Mutations in a minibinder against an EssD-like domain protein

The target is the type VII secretion system protein EssD-like domain-containing protein from Pseudomonadota.

Target sequence: MGLSDSGLHAKYRHNENGSLKSATAKIRTEDLGKGTSTNSSSRIFARNLGCEGDDAGHAIGNRLGGSGGKSNVFPQAPSVNRGEFRDFEGDVAESVKRGSNVIVRVVPQYDEGSTRPHSILYQARVDGSTESRIFLNPCSCNC

Starting binder sequence: MKEALVKMINDVLEFLVEETEAERAIARKVKEGVYTVEATVGGKIYTYLLTVDEKLNTKLEEI

This is the structural model for those sequences.
């Protein structure tokens, strides 16, 4: 795992079409609250891969220390960005605050040939116990 | 559902292998929604209980 532009110990893989394949990170207490916001470059990147109404969603959440740069974003439905996905990120952050050893892995899921994920696999290992969840990423435009 | 379940179990095993550097990991069904997972790490076997609900939410715990 290498350092991201936010200092987070993160590893990113991208598909040949440029879309995010996976993001894995060890989240330390010192990473909390030190993520960076998306910028115009990462927002344009996400919109080109997804649709007009999508957010540039952090794979590794901002509050977990995740970068707002292109390496860590995917086209995310606003409802997902502000709902269940964010709530799960909050639970992970609380585990980090309590001093747990936390590793997260975020894997957007694509249909063949697509650059917009239809769902997100989110895995969190907390002190050797692992939870995995799927969050739908519904498209509200002409996907 | 069987294809999605198999994919989720494989995703769980892949994350486990990646994080523990296991030589291999295998899941065996105990009953509906419950599996044992054995990971071999440095020649030693570690055993986990994997539970999977109807929404494919999973929890993996060492036993």
């Amino acid at each position: 795992m290498g350092l991201s532009d936010s200092g987070l110990h993160a590893k990113y893989r991208h598909n040949e079409n440029g879309s995010l394949k996976s993001a894995t990170a060890k989240i330390r207490t010192e990473d909390l609250g030190k993520g960076t916001s998306t910028n115009s470059s990462s927002r344009i990147f996400a919109r080109n891969l997804g649709c007009e109404g999508d957010d540039a969603g952090h794979a590794i959440g901002n509050r977990l220390g995740g970068s707002g740069g292109k390496s860590n974003v995917f086209p995310q439905a606003p409802s997902v960005n502000r709902g269940e996905f964010r709530d799960f990120e909050g639970d992970v952050a609380e585990s980090v605050k309590r001093g747990s050893n936390v590793i997260v892995r975020v894997v957007p899921q694509y249909d063949e040939g697509s650059t917009r994920p239809h769902s997100i696999l989110y895995q969190a290992r907390v002190d050797g116990s692992t939870e995995s969840r799927i969050f739908l990423n519904p498209c509200s435009c002409n996907c | 559902m069987k294809e999605a379940l198999v994919k989720m179990i494989n995703d769980v095993l892949e994350f486990l292998v990646e994080e523990t550097e296991a030589e291999r990991a295998i899941a065996r069904k105990v009953k509906e929604g419950v599996y044992t997972v054995e990971a071999t790490v440095g020649g030693k076997i570690y055993t986990y209980l994997l539970t999977v609900d109807e929404k494919l939410n999973t929890k993996l715990e060492e036993i």

Every structure here is a computed model of the complex, and every binding outcome is a prediction from such models rather than a measurement.

Design 1. With M to L at position 8 and D to E at position 11 applied, predicted binding is enhanced. Both sit in the binder's first helix. D11 already lies against the target's L121 and makes a backbone hydrogen bond to Q123. Glutamate keeps these and, being a methylene longer, reaches the target's R105 for a salt bridge, adding a backbone hydrogen bond there too. L8 stays near L121 but gives up the methionine's packing with S132 and I134, while the binder's L56 and T58 settle against I134 and S132, respectively. The link to R105 is an attractive explanation, though the two mutations cannot be separated. This becomes the working design.

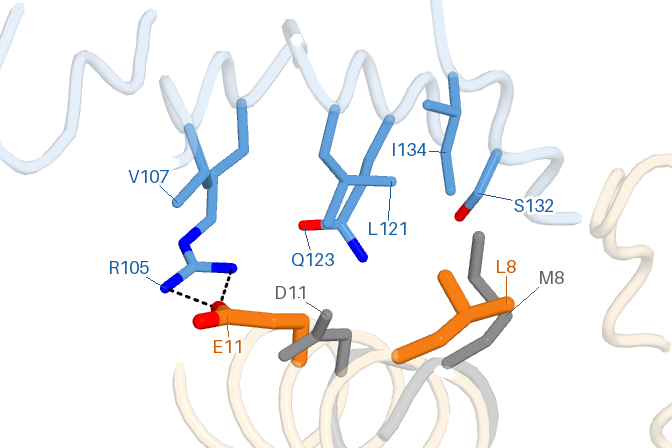
D to E at position 11 and M to L at position 8 near target R105, L121, Q123, S132 and I134, with old side chains in gray, new ones in orange and target residues in blue. Dashes in these pictures mark polar contacts in a single prediction; the text counts only contacts that most of the models share.

Design 2. The variant with K to Y at position 7, N to Y at position 57 and T to Q at position 58 is predicted to have much lower affinity. K7, in the helix, only grazes the target's Q109. The other two lie in the binder's fourth strand, where N57 rests on the target's R133 and T58 hydrogen bonds to S132 through both backbone and side chain. Larger residues may crowd this pairing of strands, but the variant has no reliable placement on the target, so that remains a guess. None of the mutations is kept.

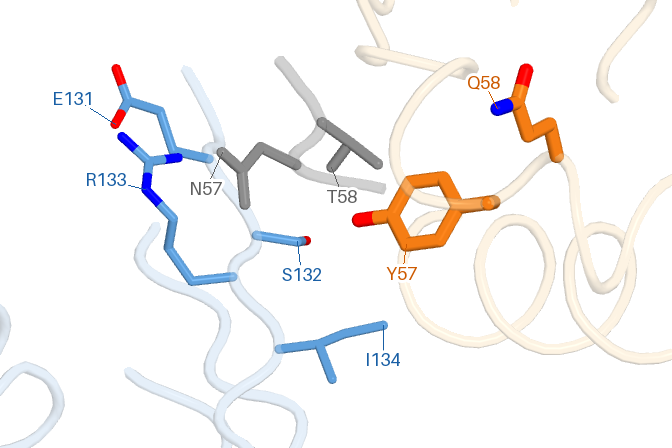
T to Q at position 58 and N to Y at position 57, laid onto the working design's pose beside target E131, S132, R133 and I134.

Design 3. As a result of E to F at position 11 and T to S at position 58, computed affinity falls sharply. The phenyl ring finds plenty to touch, namely the target's V107, L121, Y122 and Q123, but it cannot replace glutamate's polar bonds to R105. The binder's E14 also loses its salt bridge to that arginine, and L8 shifts from L121 to I134. S58 retains only the backbone pairing with S132. I suspect the disruption around R105, although this pair alone cannot settle it. The working design stands.

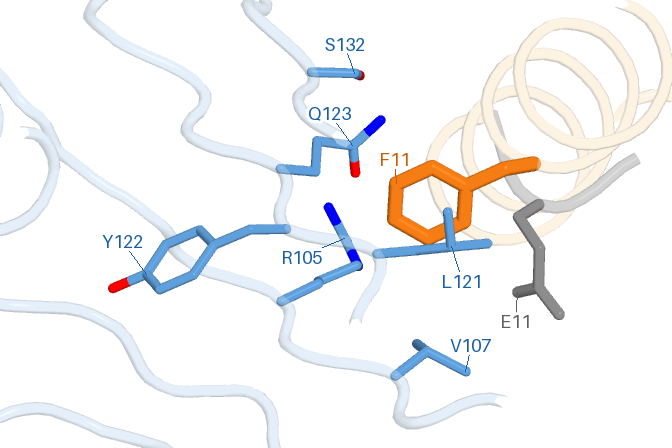
E to F at position 11, with target R105, V107, L121, Y122, Q123 and S132.

Design 4. Consider E to F at position 11, E to D at position 14 and T to L at position 58, which together make predicted binding far worse. In the working design, E11 and E14 both form salt bridges with the target's R105. This variant removes one carboxylate, shortens the reach of the other, and puts a bulkier, nonpolar side chain opposite S132. Any of these could hurt, and no trustworthy complex emerges to show which. All three are dropped.

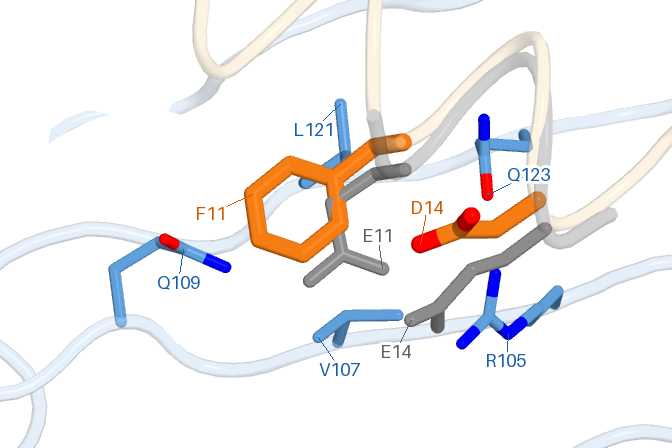
E to F at position 11 and E to D at position 14, with target R105, V107, Q109, L121 and Q123.

Design 5. With L to F at position 16 in place, the binder's hold on the target is expected to stay about the same. This helix residue only brushes the target's R125, whether it is leucine or phenylalanine, so the ring seems to have little to work with. The binder's T58 loses its packing against S132 at no evident cost. The working design keeps leucine.

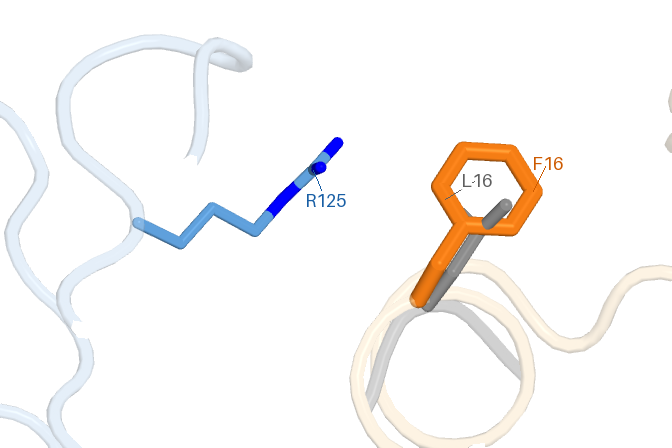
L to F at position 16, with target R125.

Design 6. With F to D at position 15, E to H at position 19 and E to S at position 61 applied, predicted binding is greatly reduced. F15 is the centerpiece of the helix face, lying across the target's I103, R105, Q123, R125 and T130. E19 rests on I103 and R125 beside it, whereas E61, in the fourth strand, hardly reaches S129. The variant cannot be placed with confidence. Trading a broad aromatic ring for a small charged group is the likeliest cause, though it is not tested alone. We keep none of these.

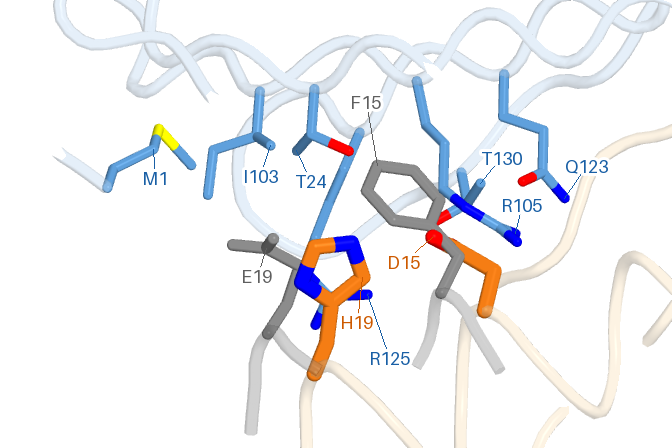
F to D at position 15 and E to H at position 19, with target I103, R105, Q123, R125 and T130 among the residues drawn.

Design 7. The single mutation T to S at position 58 is predicted to enhance affinity. Serine preserves the backbone pairing with the target's S132 but loses threonine's side-chain hydrogen bonds and packing, so the contacts do not explain the gain. Perhaps the smaller residue lets the strands sit together more comfortably. The result also points to F11 as the liability in design 3, which carried this same serine. S58 joins the working design.

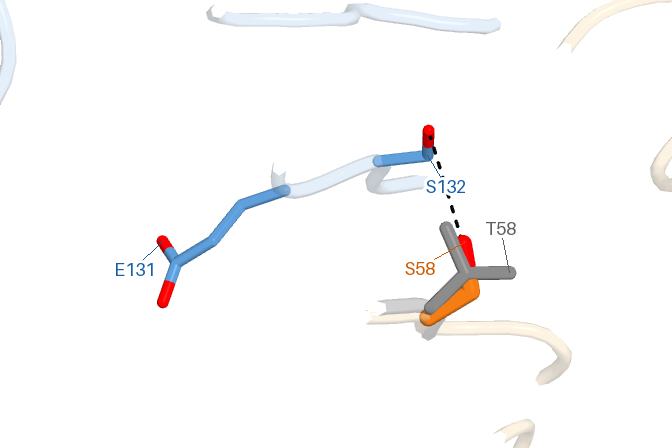
T to S at position 58, with target E131 and S132.

Design 8. As a result of K to R at position 7, E to S at position 11 and L to A at position 56, modeled affinity decreases steeply. Arginine, like lysine, only skims the target's Q109. S11 still hydrogen bonds to R105 and keeps the backbone bonds, but loses both the salt bridge and the packing on L121, and the binder's E14 no longer lies against R105. In the fourth strand, alanine scarcely reaches the I134 that L56 covered. Shortening side chains at two packing sites probably adds up, in unknown proportions. The variant is set aside.

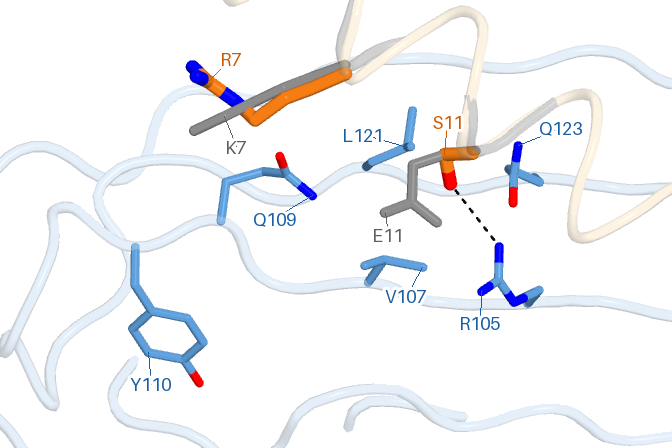
E to S at position 11 and K to R at position 7, with target R105, V107, Q109, Y110, L121 and Q123.

Design 9. Consider L to T at position 8, E to K at position 19 and N to D at position 57, a combination that severely weakens predicted binding. L8 by now has only glancing contact with the target's L121 and S132, while E19 lies on I103 and R125, and N57 on R133. Lysine would bring a positive charge next to R125, and threonine is a poorer helix former than leucine. Both are plausible costs, but there is no dependable model of this complex to check them against. The working design is unchanged.

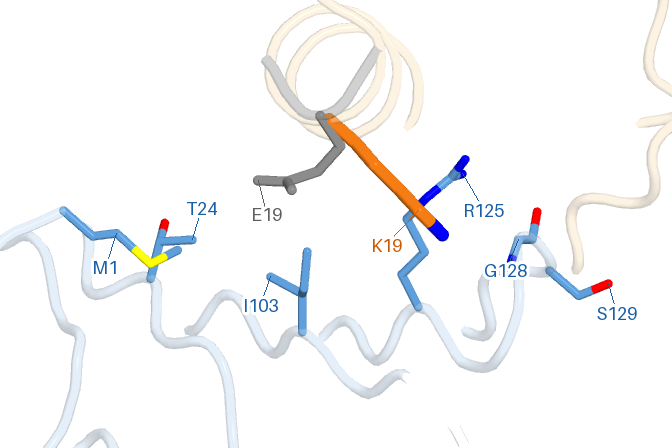
E to K at position 19, laid onto the working design's pose near target residues including I103, R125, G128 and S129.

Design 10. With E to V at position 11 as the only change, the binder's grip is expected to loosen a great deal. Valine still touches the target's L121, but the salt bridge to R105 and the backbone hydrogen bonds to R105 and Q123 are gone, as is the packing of the binder's E14 on R105. Hydrophobic contact with L121 is apparently not enough here, and a beta-branched residue may also sit poorly in the helix. Glutamate stays.

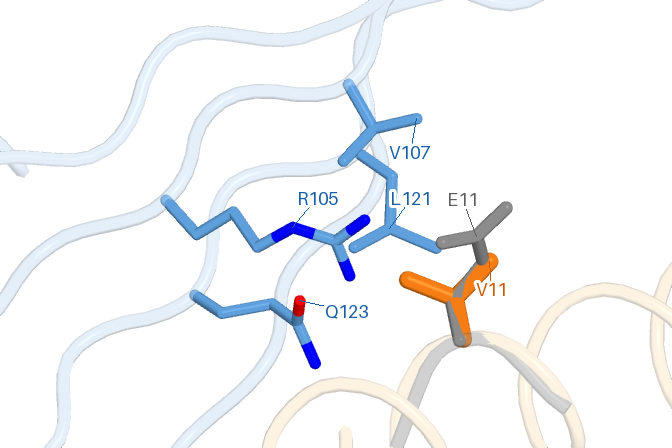
E to V at position 11, with target R105, V107, L121 and Q123.

Design 11. With T to I at position 36 applied, predicted binding is essentially maintained. The residue belongs to the binder's second strand and makes no lasting contact with the target in either form, which fits the lack of effect. The working design keeps threonine.

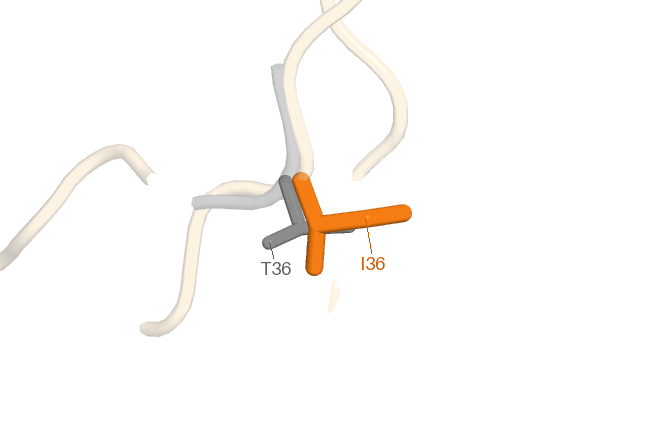
T to I at position 36, with no target residue close enough to draw.

Design 12. The variant with E to W at position 11 is predicted to have much lower affinity. The indole lies against the target's Q109 and L121, and the backbone hydrogen bond to Q123 survives. The bonds to R105 do not, and again the binder's E14 stops packing against it. Valine, phenylalanine and tryptophan differ widely in size yet all let go of R105, which suggests that extra nonpolar surface cannot substitute for that polar link. Tryptophan is not retained.

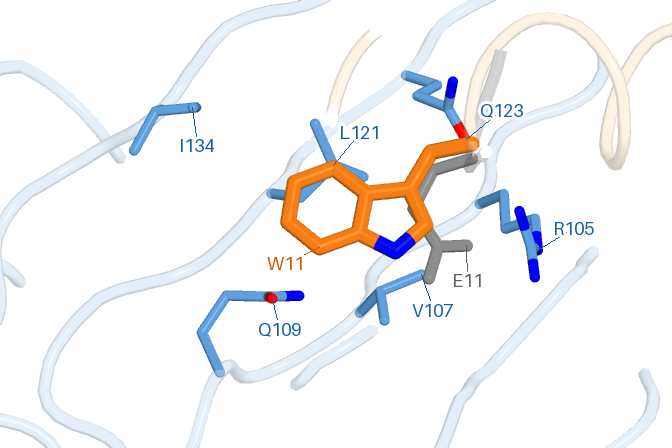
E to W at position 11, with target R105, V107, Q109, L121, Q123 and I134.

Design 13. As a result of F to I at position 15 and L to F at position 16, computed affinity drops heavily. The variant finds no convincing position on the target. Since F16 alone made little difference in design 5, the loss of F15 is the probable cause. Isoleucine is hydrophobic too, but presumably lacks the flat, broad surface needed to span the target's I103 and T130 and the long side chains of R105, Q123 and R125. Neither mutation goes forward.

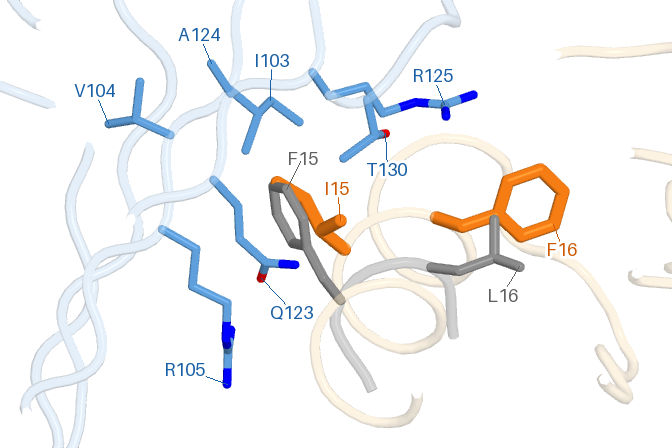
F to I at position 15 and L to F at position 16, with target residues including I103, R105, Q123, R125 and T130.

Design 14. Consider E to L at position 18, which worsens predicted binding. E18 sits a helical turn beyond E14 and forms its own salt bridge with the target's R105, whereas leucine makes only slight contact there. The penalty is clear but smaller than for the single substitutions at position 11, as might suit a supporting charge pair. E18 remains.

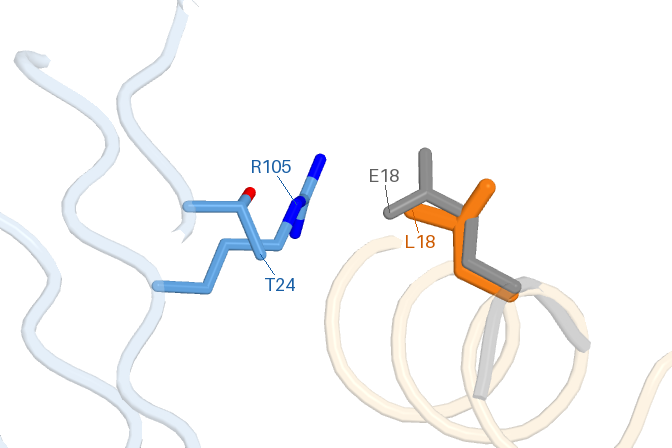
E to L at position 18, with target T24 and R105.

Design 15. Provided E to Q at position 11, E to Q at position 19 and T to I at position 36 are present, the binder's hold is expected to tighten. Q11 exchanges the salt bridge for a hydrogen bond to the target's R105, while keeping the packing on L121 and the backbone bond to Q123. So position 11 need not be charged, and what seems to matter is a polar tip on a side chain of this length. Q19 lies on I103 and R125 just as glutamate did. I36 remains away from the target and was neutral alone, so the gain probably comes from one or both glutamines, though the contacts do not show why. All three enter the working design.

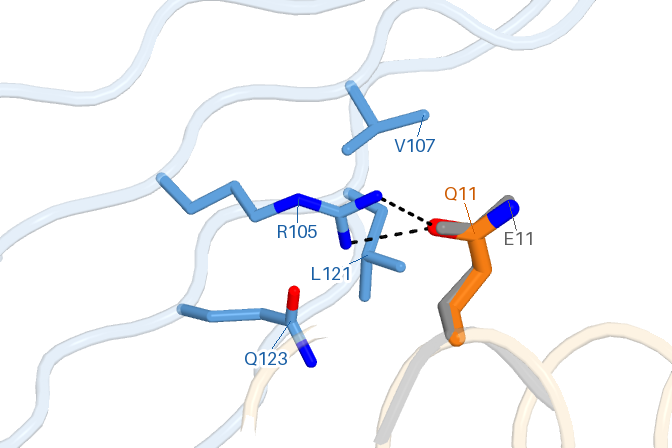
E to Q at position 11, with target R105, V107, L121 and Q123.

Design 16. With Q to S at position 11 and S to H at position 58 applied, predicted binding is greatly reduced. No credible bound arrangement emerges. Serine probably cannot bridge the target's R105 and L121 as glutamine does, judging from design 8, and histidine may crowd the backbone pairing with S132. Their separate effects are unknown, and both are discarded.

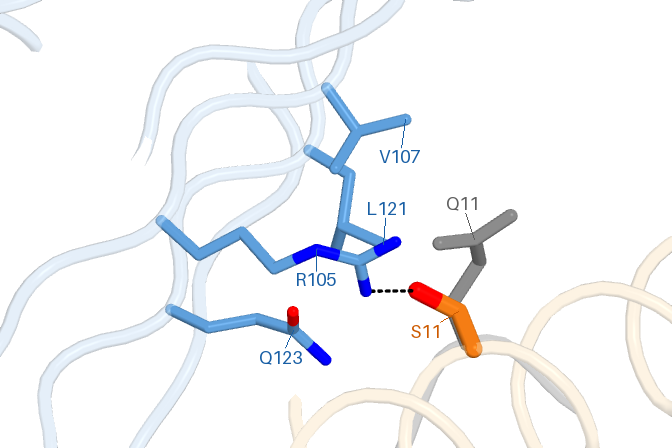
Q to S at position 11, with target R105, V107, L121 and Q123.

The best design overall is design 15, which has a confidently modeled interface and is predicted to bind far better than the starting binder. It carries M to L at position 8, D to Q at position 11, E to Q at position 19, T to I at position 36 and T to S at position 58.

Final binder sequence: MKEALVKLINQVLEFLVEQTEAERAIARKVKEGVYIVEATVGGKIYTYLLTVDEKLNSKLEEI

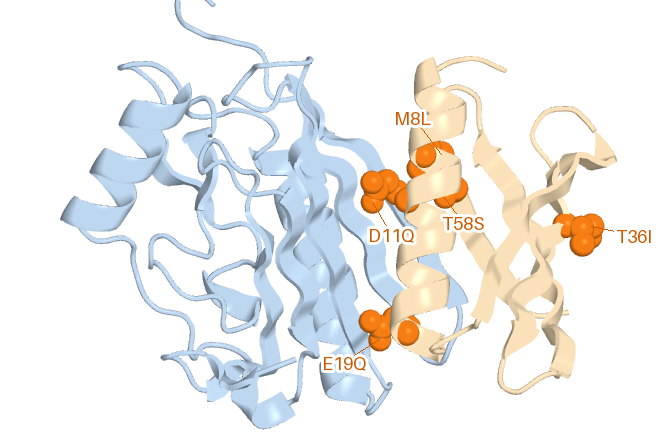
The whole final complex, with the target in pale blue, the binder in pale orange and the side chains that differ from the start as orange spheres.

For this target, the predictions favor a helix laid across its strands, together with a binder strand paired to its backbone. On the helix, they favor phenylalanine at position 15, over the target's I103, R105, Q123, R125 and T130, and polar partners around R105. Those partners are glutamates at positions 14 and 18, and glutamine or glutamate at position 11, long enough to bond to the arginine while resting on L121. Either glutamine or glutamate at position 19 covers I103 and R125.

Along the binder's strand, S58 and L60 pair through their backbones with the target's S132 and T130, while L56, N57 and K59 lie against I134, R133 and E131. Serine is preferred to threonine at position 58. Larger residues there appear only in variants with poor predicted binding, though always alongside other mutations.

The predictions argue against nonpolar residues at positions 11 and 18 and, less directly, against serine at position 11 or giving up the ring at position 15. The substitutions tried alone at positions 16 and 36, which have little or no contact with the target, make little predicted difference.